Nanobody design against an Actinomycetota DNA-(apurinic or apyrimidinic site) lyase

The starting design was a nanobody that lay with its CDR3 stretched along a β-strand of the target, a DNA-(apurinic or apyrimidinic site) lyase from Actinomycetota, or possibly one domain of it. Nothing here was measured: the structures were predictions, and every effect on binding was computed from them.

Target sequence: MPEGHTIHRLARDMAELAGRRVTATSPQRRFSAEAVDQDTVVDVDAAGKHLLIDTSSDRTVHVHLGMRGKWLRFSPVTGEPMRQVRLRLATDGVAWDLIAPSVCEVLDPAGRDNLVGRLGPDPLRPDADPAEARRRIAAFRGPIGAALLDQGVIAGVGNVFRAEALHACRIAPDRRAGDLTGDELDGLWSTLTRMMATAVEDGRIVTVDAEDHLAVPEDRARRVYKQEACYDCGTPIEVTEIGGRTSYSCPRCQAR

Starting nanobody sequence: EVQLLESGGGLVQPGGSLRLSCAASGRNSINMTMAWFRQAPGKERELVSEINVKGGTIYADSVKGRFTISRDNSKNTLYLQMNSLKPEDTAVYYCNASEDRATVMNVYWGQGTLVTVSS

This is the structural model for those sequences.
Amino acid sequence: MPEGHTIHRLARDMAELAGRRVTATSPQRRFSAEAVDQDTVVDVDAAGKHLLIDTSSDRTVHVHLGMRGKWLRFSPVTGEPMRQVRLRLATDGVAWDLIAPSVCEVLDPAGRDNLVGRLGPDPLRPDADPAEARRRIAAFRGPIGAALLDQGVIAGVGNVFRAEALHACRIAPDRRAGDLTGDELDGLWSTLTRMMATAVEDGRIVTVDAEDHLAVPEDRARRVYKQEACYDCGTPIEVTEIGGRTSYSCPRCQAR
Amino acid sequence: EVQLLESGGGLVQPGGSLRLSCAASGRNSINMTMAWFRQAPGKERELVSEINVKGGTIYADSVKGRFTISRDNSKNTLYLQMNSLKPEDTAVYYCNASEDRATVMNVYWGQGTLVTVSS
């Protein structure tokens, strides 16, 4: 399930294209590949759940994978892209093929600034301002569980990080976002930053204690998310709906 | 980065046998799905057989019962045992590896090894 950590990891993997001239093709013809064909990739960046590929013509390929989107990376390049490919970006030695994105478009610099400007601080970006994240959380009208899913409040957090971070901070998900103390807000930001950075390195969200995160079975990798009982204390997990998504919490660890 | 090198191809009579090997280098291929593809002259490359990370296998209908895919993780090597060979099995055989990284599927190819089956 793509939350911000997977998009940041994708951008890091795709950074091999930076400084290289690419060919761009769209077998589906549902993307204007000619706009960036033969450009040099300047940078591959992530902001929240958005992938941003900046090119030498001052254009940006903006991709949002949604729930079904995926890239195929071929090394070496051995053939034509499949018919369902929305966009192939290729060099002499590697091809990246995009399948089933929810968004694939070209932005000019103003469009790029608009997109990024609508997002809250991203815990994985070096330019993220924790004070701005605190202000946006404090101003949110509703429960903290809904605030964390709002990409205009904090970018890149989805349902798994919401559940796991609130549990680690011992914050009930139905607490009003405006009622969180400064210490609680700082702890939450710090926890999200740490968990999300670890998940970039692991390629998975593993929040339980383990020497080898990659050896942990997927169905036992979280402390509360989709668990029957709390990893820490054994209390049955409370399952509700907050912010239009299923909310998982431990009522003992996250007392009000 | 993963590099794949095939070996074991050659000339064989119909009804004969060959064993192909594919040595993987760079990173360990234990967490990759590995496969053999083949391409006959003038034809498209086609899947011959695949073995996933849990040892599950798939075979093309044209080779079922005659070919066996296996892997030795300690040697980082993929094998294809080809028995009861037919002239229509003549092709360049390619080793393939793929790694699922959630939003990215990495796909690697070897350079191929020629198998010729002629009477």
């Amino acid at each position: 399930m793509p939350e911000g950590h997977t998009i940041h990891r994708l951008a890091r993997d795709m950074a091999e294209l930076a400084g290289r001239r690419v060919t761009a093709t769209s077998p589906q013809r549902r993307f204007s590949a000619e706009a960036v064909d033969q450009d040099t990739v300047v940078d591959v960046d992530a902001a929240g759940k958005h992938l941003l590929i900046d090119t030498s013509s001052d254009r940006t390929v903006h991709v949002h994978l949604g729930m079904r989107g995926k890239w195929l990376r071929f090394s070496p390049v051995t053939g034509e892209p499949m018919r369902q490919v929305r966009l192939r970006l290729a060099t002499d030695g590697v091809a990246w093929d995009l399948i089933a994105p929810s968004v694939c478009e070209v932005l000019d610099p103003a469009g790029r600034d608009n997109l990024v400007g609508r997002l809250g601080p991203d815990p994985l970006r070096p330019d993220a301002d924790p004070a701005e994240a605190r202000r946006r959380i404090a101003a949110f009208r509703g429960p903290i569980g809904a605030a964390l899913l709002d990409q205009g409040v904090i970018a890149g957090v989805g349902n798994v990080f919401r559940a796991e971070a609130l549990h680690a901070c011992r914050i009930a998900p139905d607490r009003r976002a405006g009622d969180l103390t400064g210490d609680e807000l700082d702890g939450l930001w710090s926890t999200l930053t740490r968990m999300m950075a670890t998940a970039v390195e692991d390629g998975r969200i593993v929040t339980v204690d383990a020497e080898d995160h990659l050896a942990v079975p997927e169905d036992r990798a979280r402390r509360v998310y989709k668990q029957e009982a709390c990893y820490d204390c054994g209390t049955p997990i409370e399952v509700t709906e907050i912010g239009g998504r299923t909310s998982y919490s431990c009522p003992r660890c996250q007392a009000r | 980065e993963v590099q794949l090198l095939e070996s074991g191809g050659g000339l064989v009579q119909p009804g004969g046998s060959l064993r192909l090997s594919c040595a993987a280098s760079g990173r360990n291929s234990i967490n990759m799905t590995m496969a053999w593809f083949r391409q006959a002259p003038g034809k498209e490359r086609e899947l011959v057989s695949e073995i996933n990370v849990k040892g599950g296998t798939i075979y093309a209908d044209s080779v079922k019962g005659r070919f066996t895919i296996s892997r030795d993780n300690s040697k980082n090597t993929l094998y294809l045992q080809m028995n009861s060979l037919k002239p229509e099995d003549t092709a360049v055989y390619y080793c393939n590896a793929s790694e699922d990284r959630a939003t990215v599927m990495n796909v690697y190819w070897g350079q191929g090894t020629l198998v010729t089956v002629s009477s």

Residues were numbered sequentially along each chain, without an antibody numbering scheme. The binder's Thr103, Met105, Val107 and framework Trp109 paired backbone to backbone with the target's Trp71, Arg73 and Ser75. At the near end of this stretch, the binder's Asp100 formed a salt bridge with target Lys70, and its Arg101 faced a target helix bearing Arg9 and Asp13. The binder's Glu1 also reached target Arg73 and Ser75. Each candidate was made from, and compared with, the best design so far, called the baseline.

Candidate 1. Tyrosine in place of Asp100, in CDR3, sharply reduced predicted binding. The aspartate had paired with the target's Lys70, and a bulky, neutral ring could not supply that charge. The complex was no longer modelled with confidence, so the lost salt bridge was only a likely cause. The baseline kept Asp100.

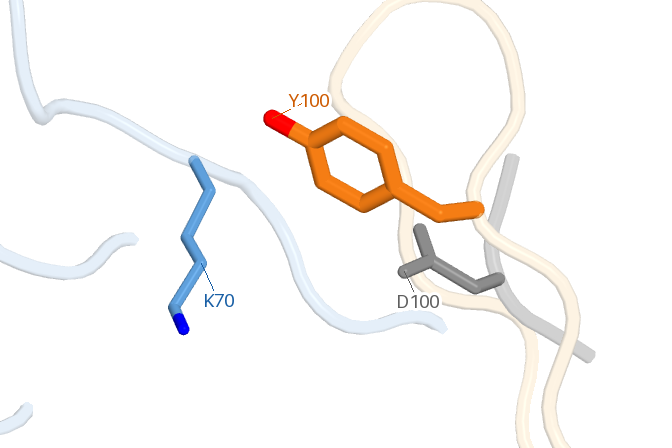
Tyrosine in place of Asp100 near target Lys70, with the old side chain gray, the new one orange and target residues blue, as in all close-ups. Here and below, any dashes link polar atoms that lie close in one sampled model; a bond that most other predictions lack is treated as absent in the text.

Candidate 2. With glutamine in place of Arg101, the design ranked worse. The arginine had sat in a mixed environment, forming a salt bridge with target Asp13 while close to the like charge of target Arg9. Glutamine made little contact with either. Relieving the repulsion apparently did not repay the loss of arginine's reach and charge, and the swap was dropped.

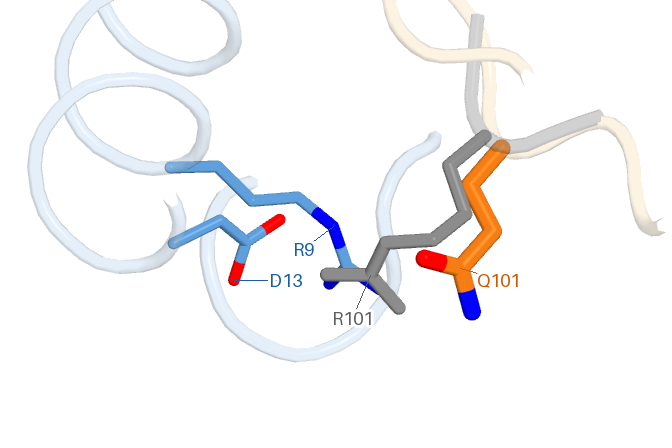
Glutamine in place of Arg101, with target Arg9 and Asp13.

Candidate 3. Glutamate in place of Ala102 increased predicted affinity. The backbone hydrogen bond from this position to target Lys70 survived, and the longer side chain now rested against Thr6 on the target helix. That added contact plausibly explained the gain. This candidate became the baseline.

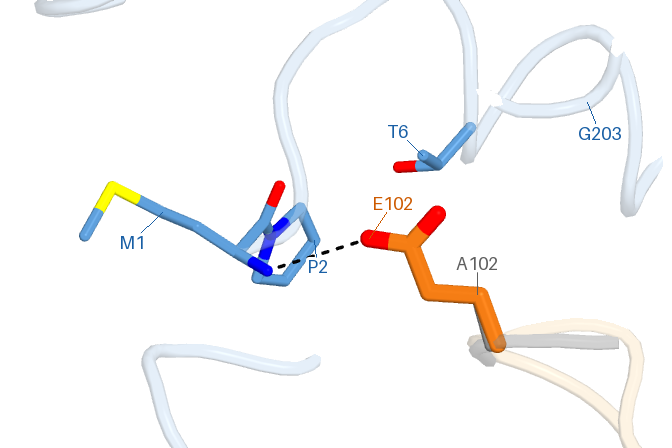
Glutamate in place of Ala102, with target Met1, Pro2, Thr6 and Gly203.

Candidate 4. Threonine in place of Arg101 had a strongly negative predicted effect. The short side chain kept no consistent contact with the target, so the salt bridge to its Asp13 was gone. The binder's Arg27 also came near target Arg9, which may have introduced a fresh repulsion. Arg101 stayed.

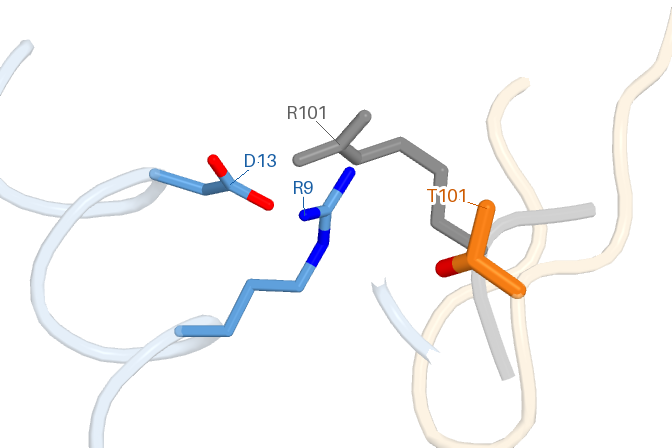
Threonine in place of Arg101, with target Arg9 and Asp13.

Candidate 5. Serine in place of Tyr108, at the end of CDR3, ranked far worse. The tyrosine had lain against target Ser75, which the small serine hardly reached. The nanobody shifted on the target, and its Arg27 again approached target Arg9. The ring had probably helped to hold this end of the paired strand in position, and it was retained.

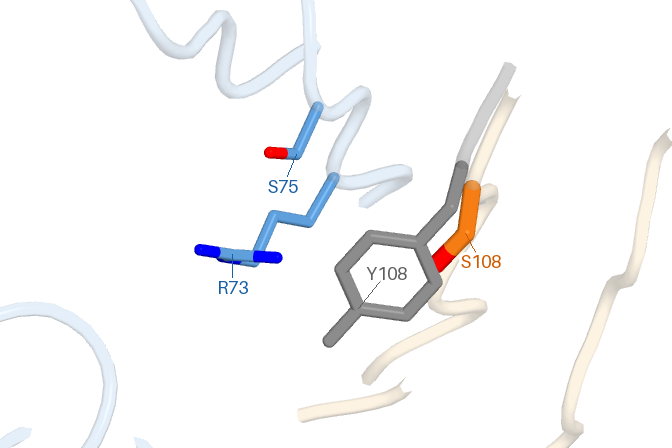
Serine in place of Tyr108, with target Arg73 and Ser75.

Candidate 6. Isoleucine in place of Val104, aspartate in place of Met105 and arginine in place of Val107 were together predicted to impair binding severely. In the baseline, Val104 had nestled against target Leu10 and Trp96, Met105 against target Leu72, and Val107 against target Phe74. No reliable pose emerged for the candidate. Two charges on a hydrophobic surface were a plausible cause, but the swaps could not be judged separately, and none was kept.

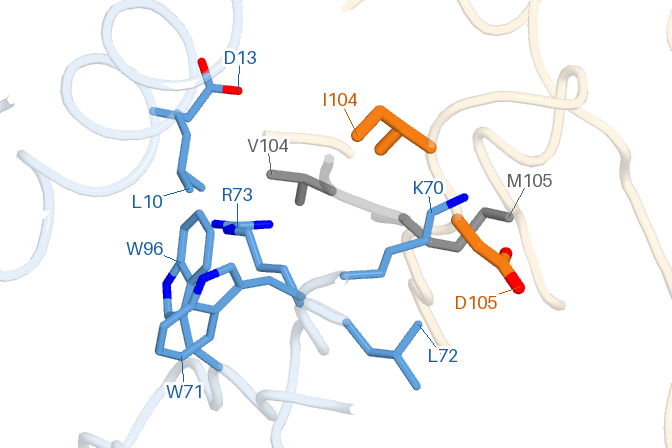
Isoleucine in place of Val104 and aspartate in place of Met105, laid onto the baseline's pose, with target residues including Leu10, Leu72 and Trp96.

Candidate 7. With tyrosine in place of Arg101, glutamine in place of Val104 and tryptophan in place of Val107, predicted affinity decreased steeply. The swaps removed the charge that had paired with target Asp13, put a polar group where valine had met target Leu10 and Trp96, and added much bulk beside target Phe74. Any of these might have mattered, and the pose was too uncertain to say which. The baseline stood.

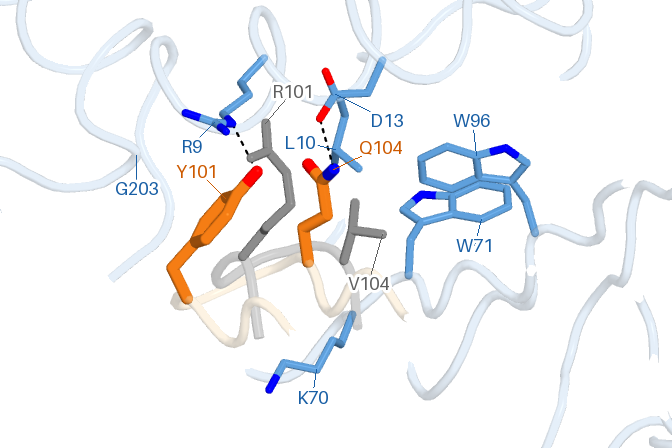
Glutamine in place of Val104 and tyrosine in place of Arg101, with target residues including Arg9, Leu10, Asp13 and Trp96.

Candidate 8. Glutamate in place of Met105 greatly reduced predicted binding. Methionine had covered target Leu72 while its backbone bonded to target Trp71 and Arg73. Glutamate could in principle make the same backbone bonds, yet the complex could not be placed with confidence. This suggested that the position needed a nonpolar side chain, since a carboxylate is costly to bury against leucine. Met105 remained.

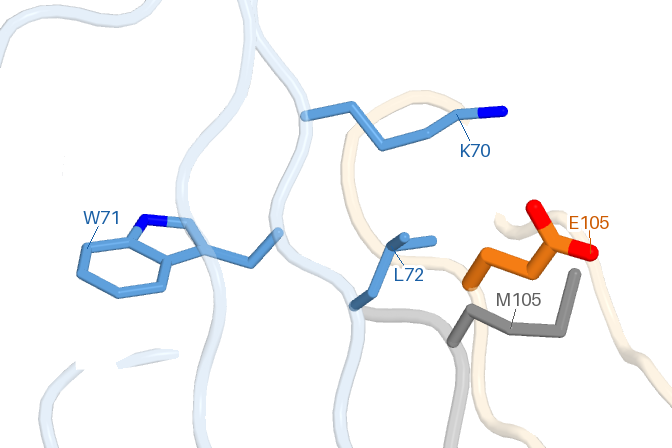
Glutamate in place of Met105, with target Lys70, Trp71 and Leu72.

Candidate 9. Phenylalanine in place of Arg101 ranked much worse. Instead of pairing with target Asp13, the new side chain leaned on target Gly203 and Arg204. The nanobody moved, its Tyr108 left target Ser75, and its Arg27 drew close to target Arg9. The new packing seemed to come at the expense of the wider fit, and the swap was discarded.

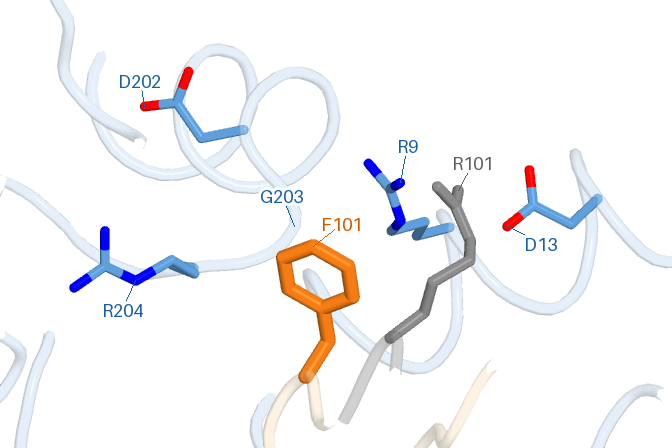
Phenylalanine in place of Arg101, with target Arg9, Asp13, Asp202, Gly203 and Arg204.

Candidate 10. For serine in place of Asp100, the predicted effect was heavily negative. The salt bridge with target Lys70 was again removed, and again no dependable pose was found. Since a small polar residue fared as poorly as tyrosine, the missing charge was a better explanation than crowding. The baseline was unchanged.

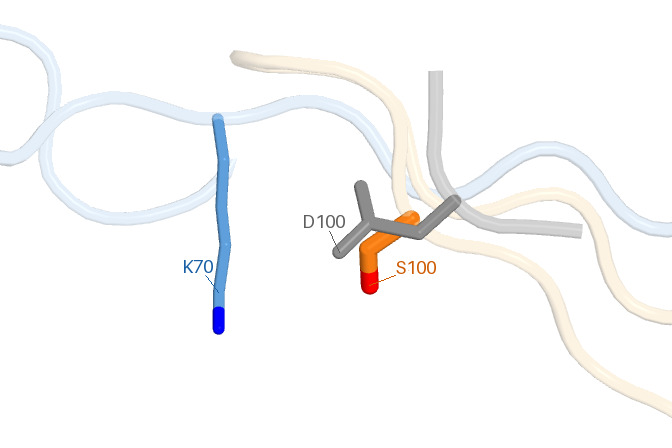
Serine in place of Asp100, with target Lys70.

Candidate 11. Phenylalanine in place of Glu102 was predicted to impair binding substantially. The backbone bond to target Lys70 persisted, but the contact with target Thr6 disappeared. The binder's Arg101 also lost its salt bridge to target Asp13, and its Tyr108 came away from target Ser75. A rigid ring evidently suited this spot less well than a flexible, polar side chain, and Glu102 was kept.

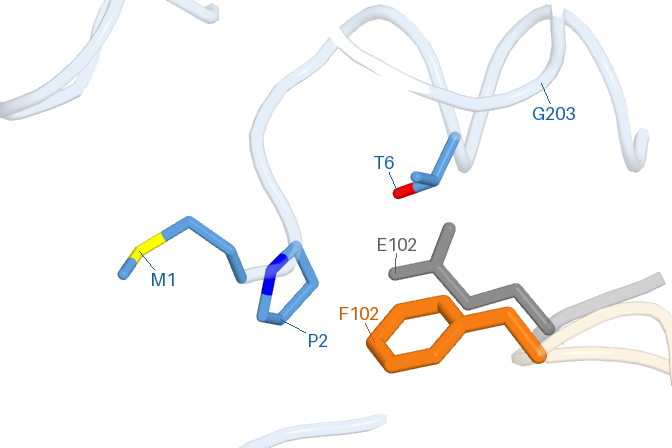
Phenylalanine in place of Glu102, with target Met1, Pro2, Thr6 and Gly203.

Candidate 12. With alanine in place of Val104, predicted affinity fell sharply. Valine had fitted against the target's Leu10 and Trp96, where helix met sheet. A lone methyl group probably left that hydrophobic space underfilled, although the lack of a trustworthy pose prevented a direct check. Val104 stayed.

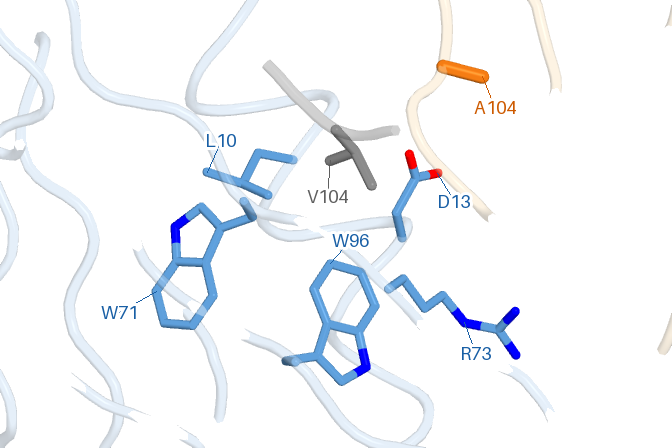
Alanine in place of Val104, laid onto the baseline's pose, with target residues including Leu10, Trp71 and Trp96.

Candidate 13. Isoleucine in place of Val107 improved predicted binding. Both residues made backbone bonds to target Arg73 and Ser75 and lay against target Phe74, so the contacts alone did not explain the gain. Isoleucine kept the β-branching that suits a strand, and its extra carbon may have filled the space more snugly. This became the new baseline.

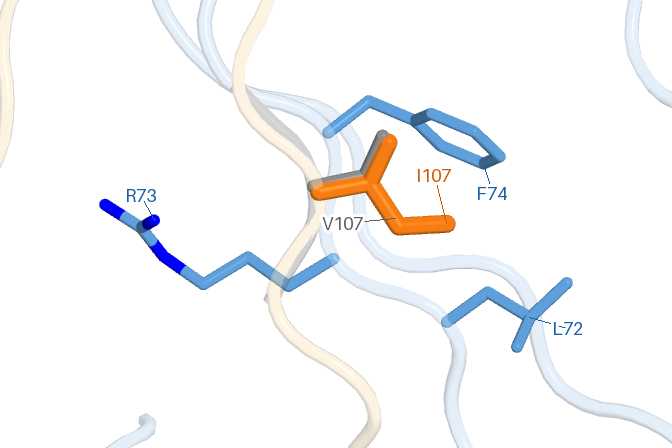
Isoleucine in place of Val107, with target Leu72, Arg73 and Phe74.

Candidate 14. Proline in place of Val53, valine in place of Thr103 and tryptophan in place of Asn106 together ranked better. Position 53, in CDR2, had no lasting target contact before or after. Val103 kept threonine's backbone bond to target Trp71 and its packing against target Pro2, Thr6 and Leu65, but lost touch with target Leu10. Asn106 had only grazed target Arg73, whereas Trp106 spread across target Asp13, Arg73 and Trp96. Elsewhere, the binder's Glu102 gained a hydrogen bond to target Thr6, and its Arg101 lost the bridge to target Asp13, so that bridge was not indispensable. The broad tryptophan contact was an appealing explanation, but no swap was tested alone. All three entered the baseline.

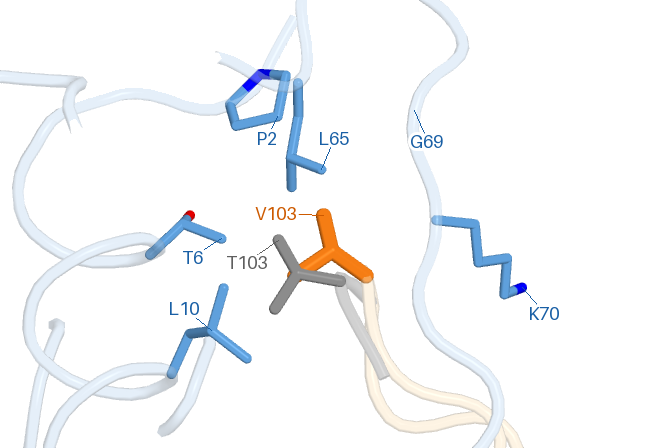
Valine in place of Thr103, with target residues including Pro2, Thr6, Leu10 and Leu65.

Candidate 15. Glycine in place of Asp100, isoleucine in place of Val103 and phenylalanine in place of Ile107 together caused a large decrease in predicted affinity. Glycine gave up the salt bridge with target Lys70. Ile103 traded contact with target Pro2 for Leu10, while Phe107 kept the backbone bonds and the contacts with target Leu72 and Phe74 that Ile107 had by then. The binder's Glu1 lost its hold on target Arg73 and Ser75. The earlier swaps at Asp100 made glycine a suspect, though the other two could have contributed. None was carried forward.

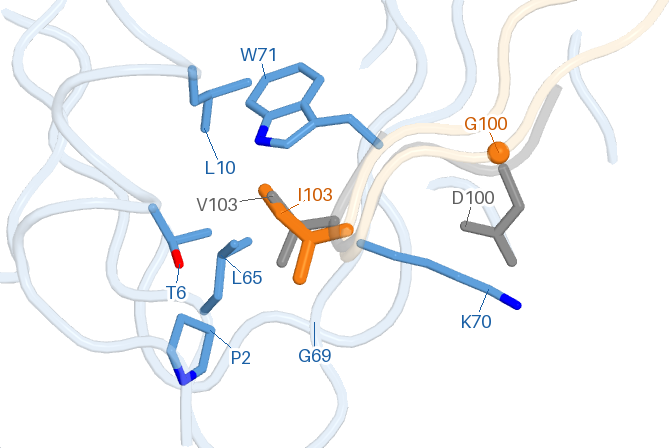
Isoleucine in place of Val103 and glycine in place of Asp100, with target residues including Pro2, Leu10, Leu65 and Lys70.

The best design overall was candidate 14, which differed from the start by Pro53, Glu102, Val103, Trp106 and Ile107. It ranked far better than the starting design, and its interface was predicted with confidence.

Final nanobody sequence: EVQLLESGGGLVQPGGSLRLSCAASGRNSINMTMAWFRQAPGKERELVSEINPKGGTIYADSVKGRFTISRDNSKNTLYLQMNSLKPEDTAVYYCNASEDREVVMWIYWGQGTLVTVSS

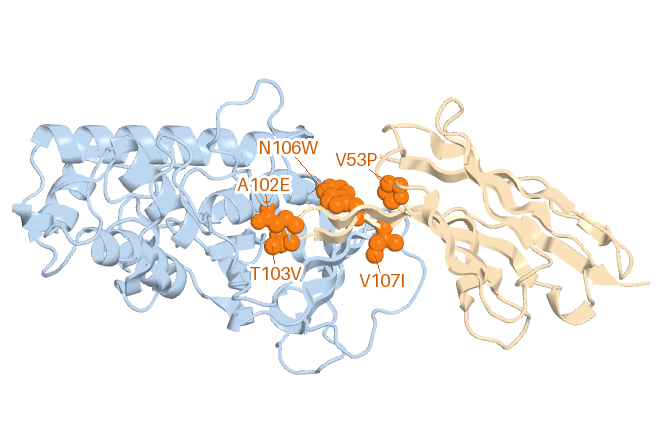
The whole final complex, with the target pale blue, the binder pale orange and side chains that differ from the start as orange spheres.

For this target, the predictions favored a CDR3 that paired with the strand from Trp71 to Ser75 and covered the neighboring surface with well-fitted nonpolar side chains. On the binder, that meant valine at 104 against target Trp96, methionine at 105 against target Leu72, isoleucine at 107 against target Phe74 and tyrosine at 108 against target Ser75. Valine at 103 and tryptophan at 106 fitted this pattern but were supported only as part of a combination. The near end of the loop favored charged residues: aspartate at 100 for target Lys70, glutamate at 102 for target Thr6, and arginine at 101, which outranked every replacement tried despite lying near target Arg9. The changes to avoid were removing the charge at 100 or 101, placing phenylalanine at 102, shrinking 104 or 108, and putting an acid at 105.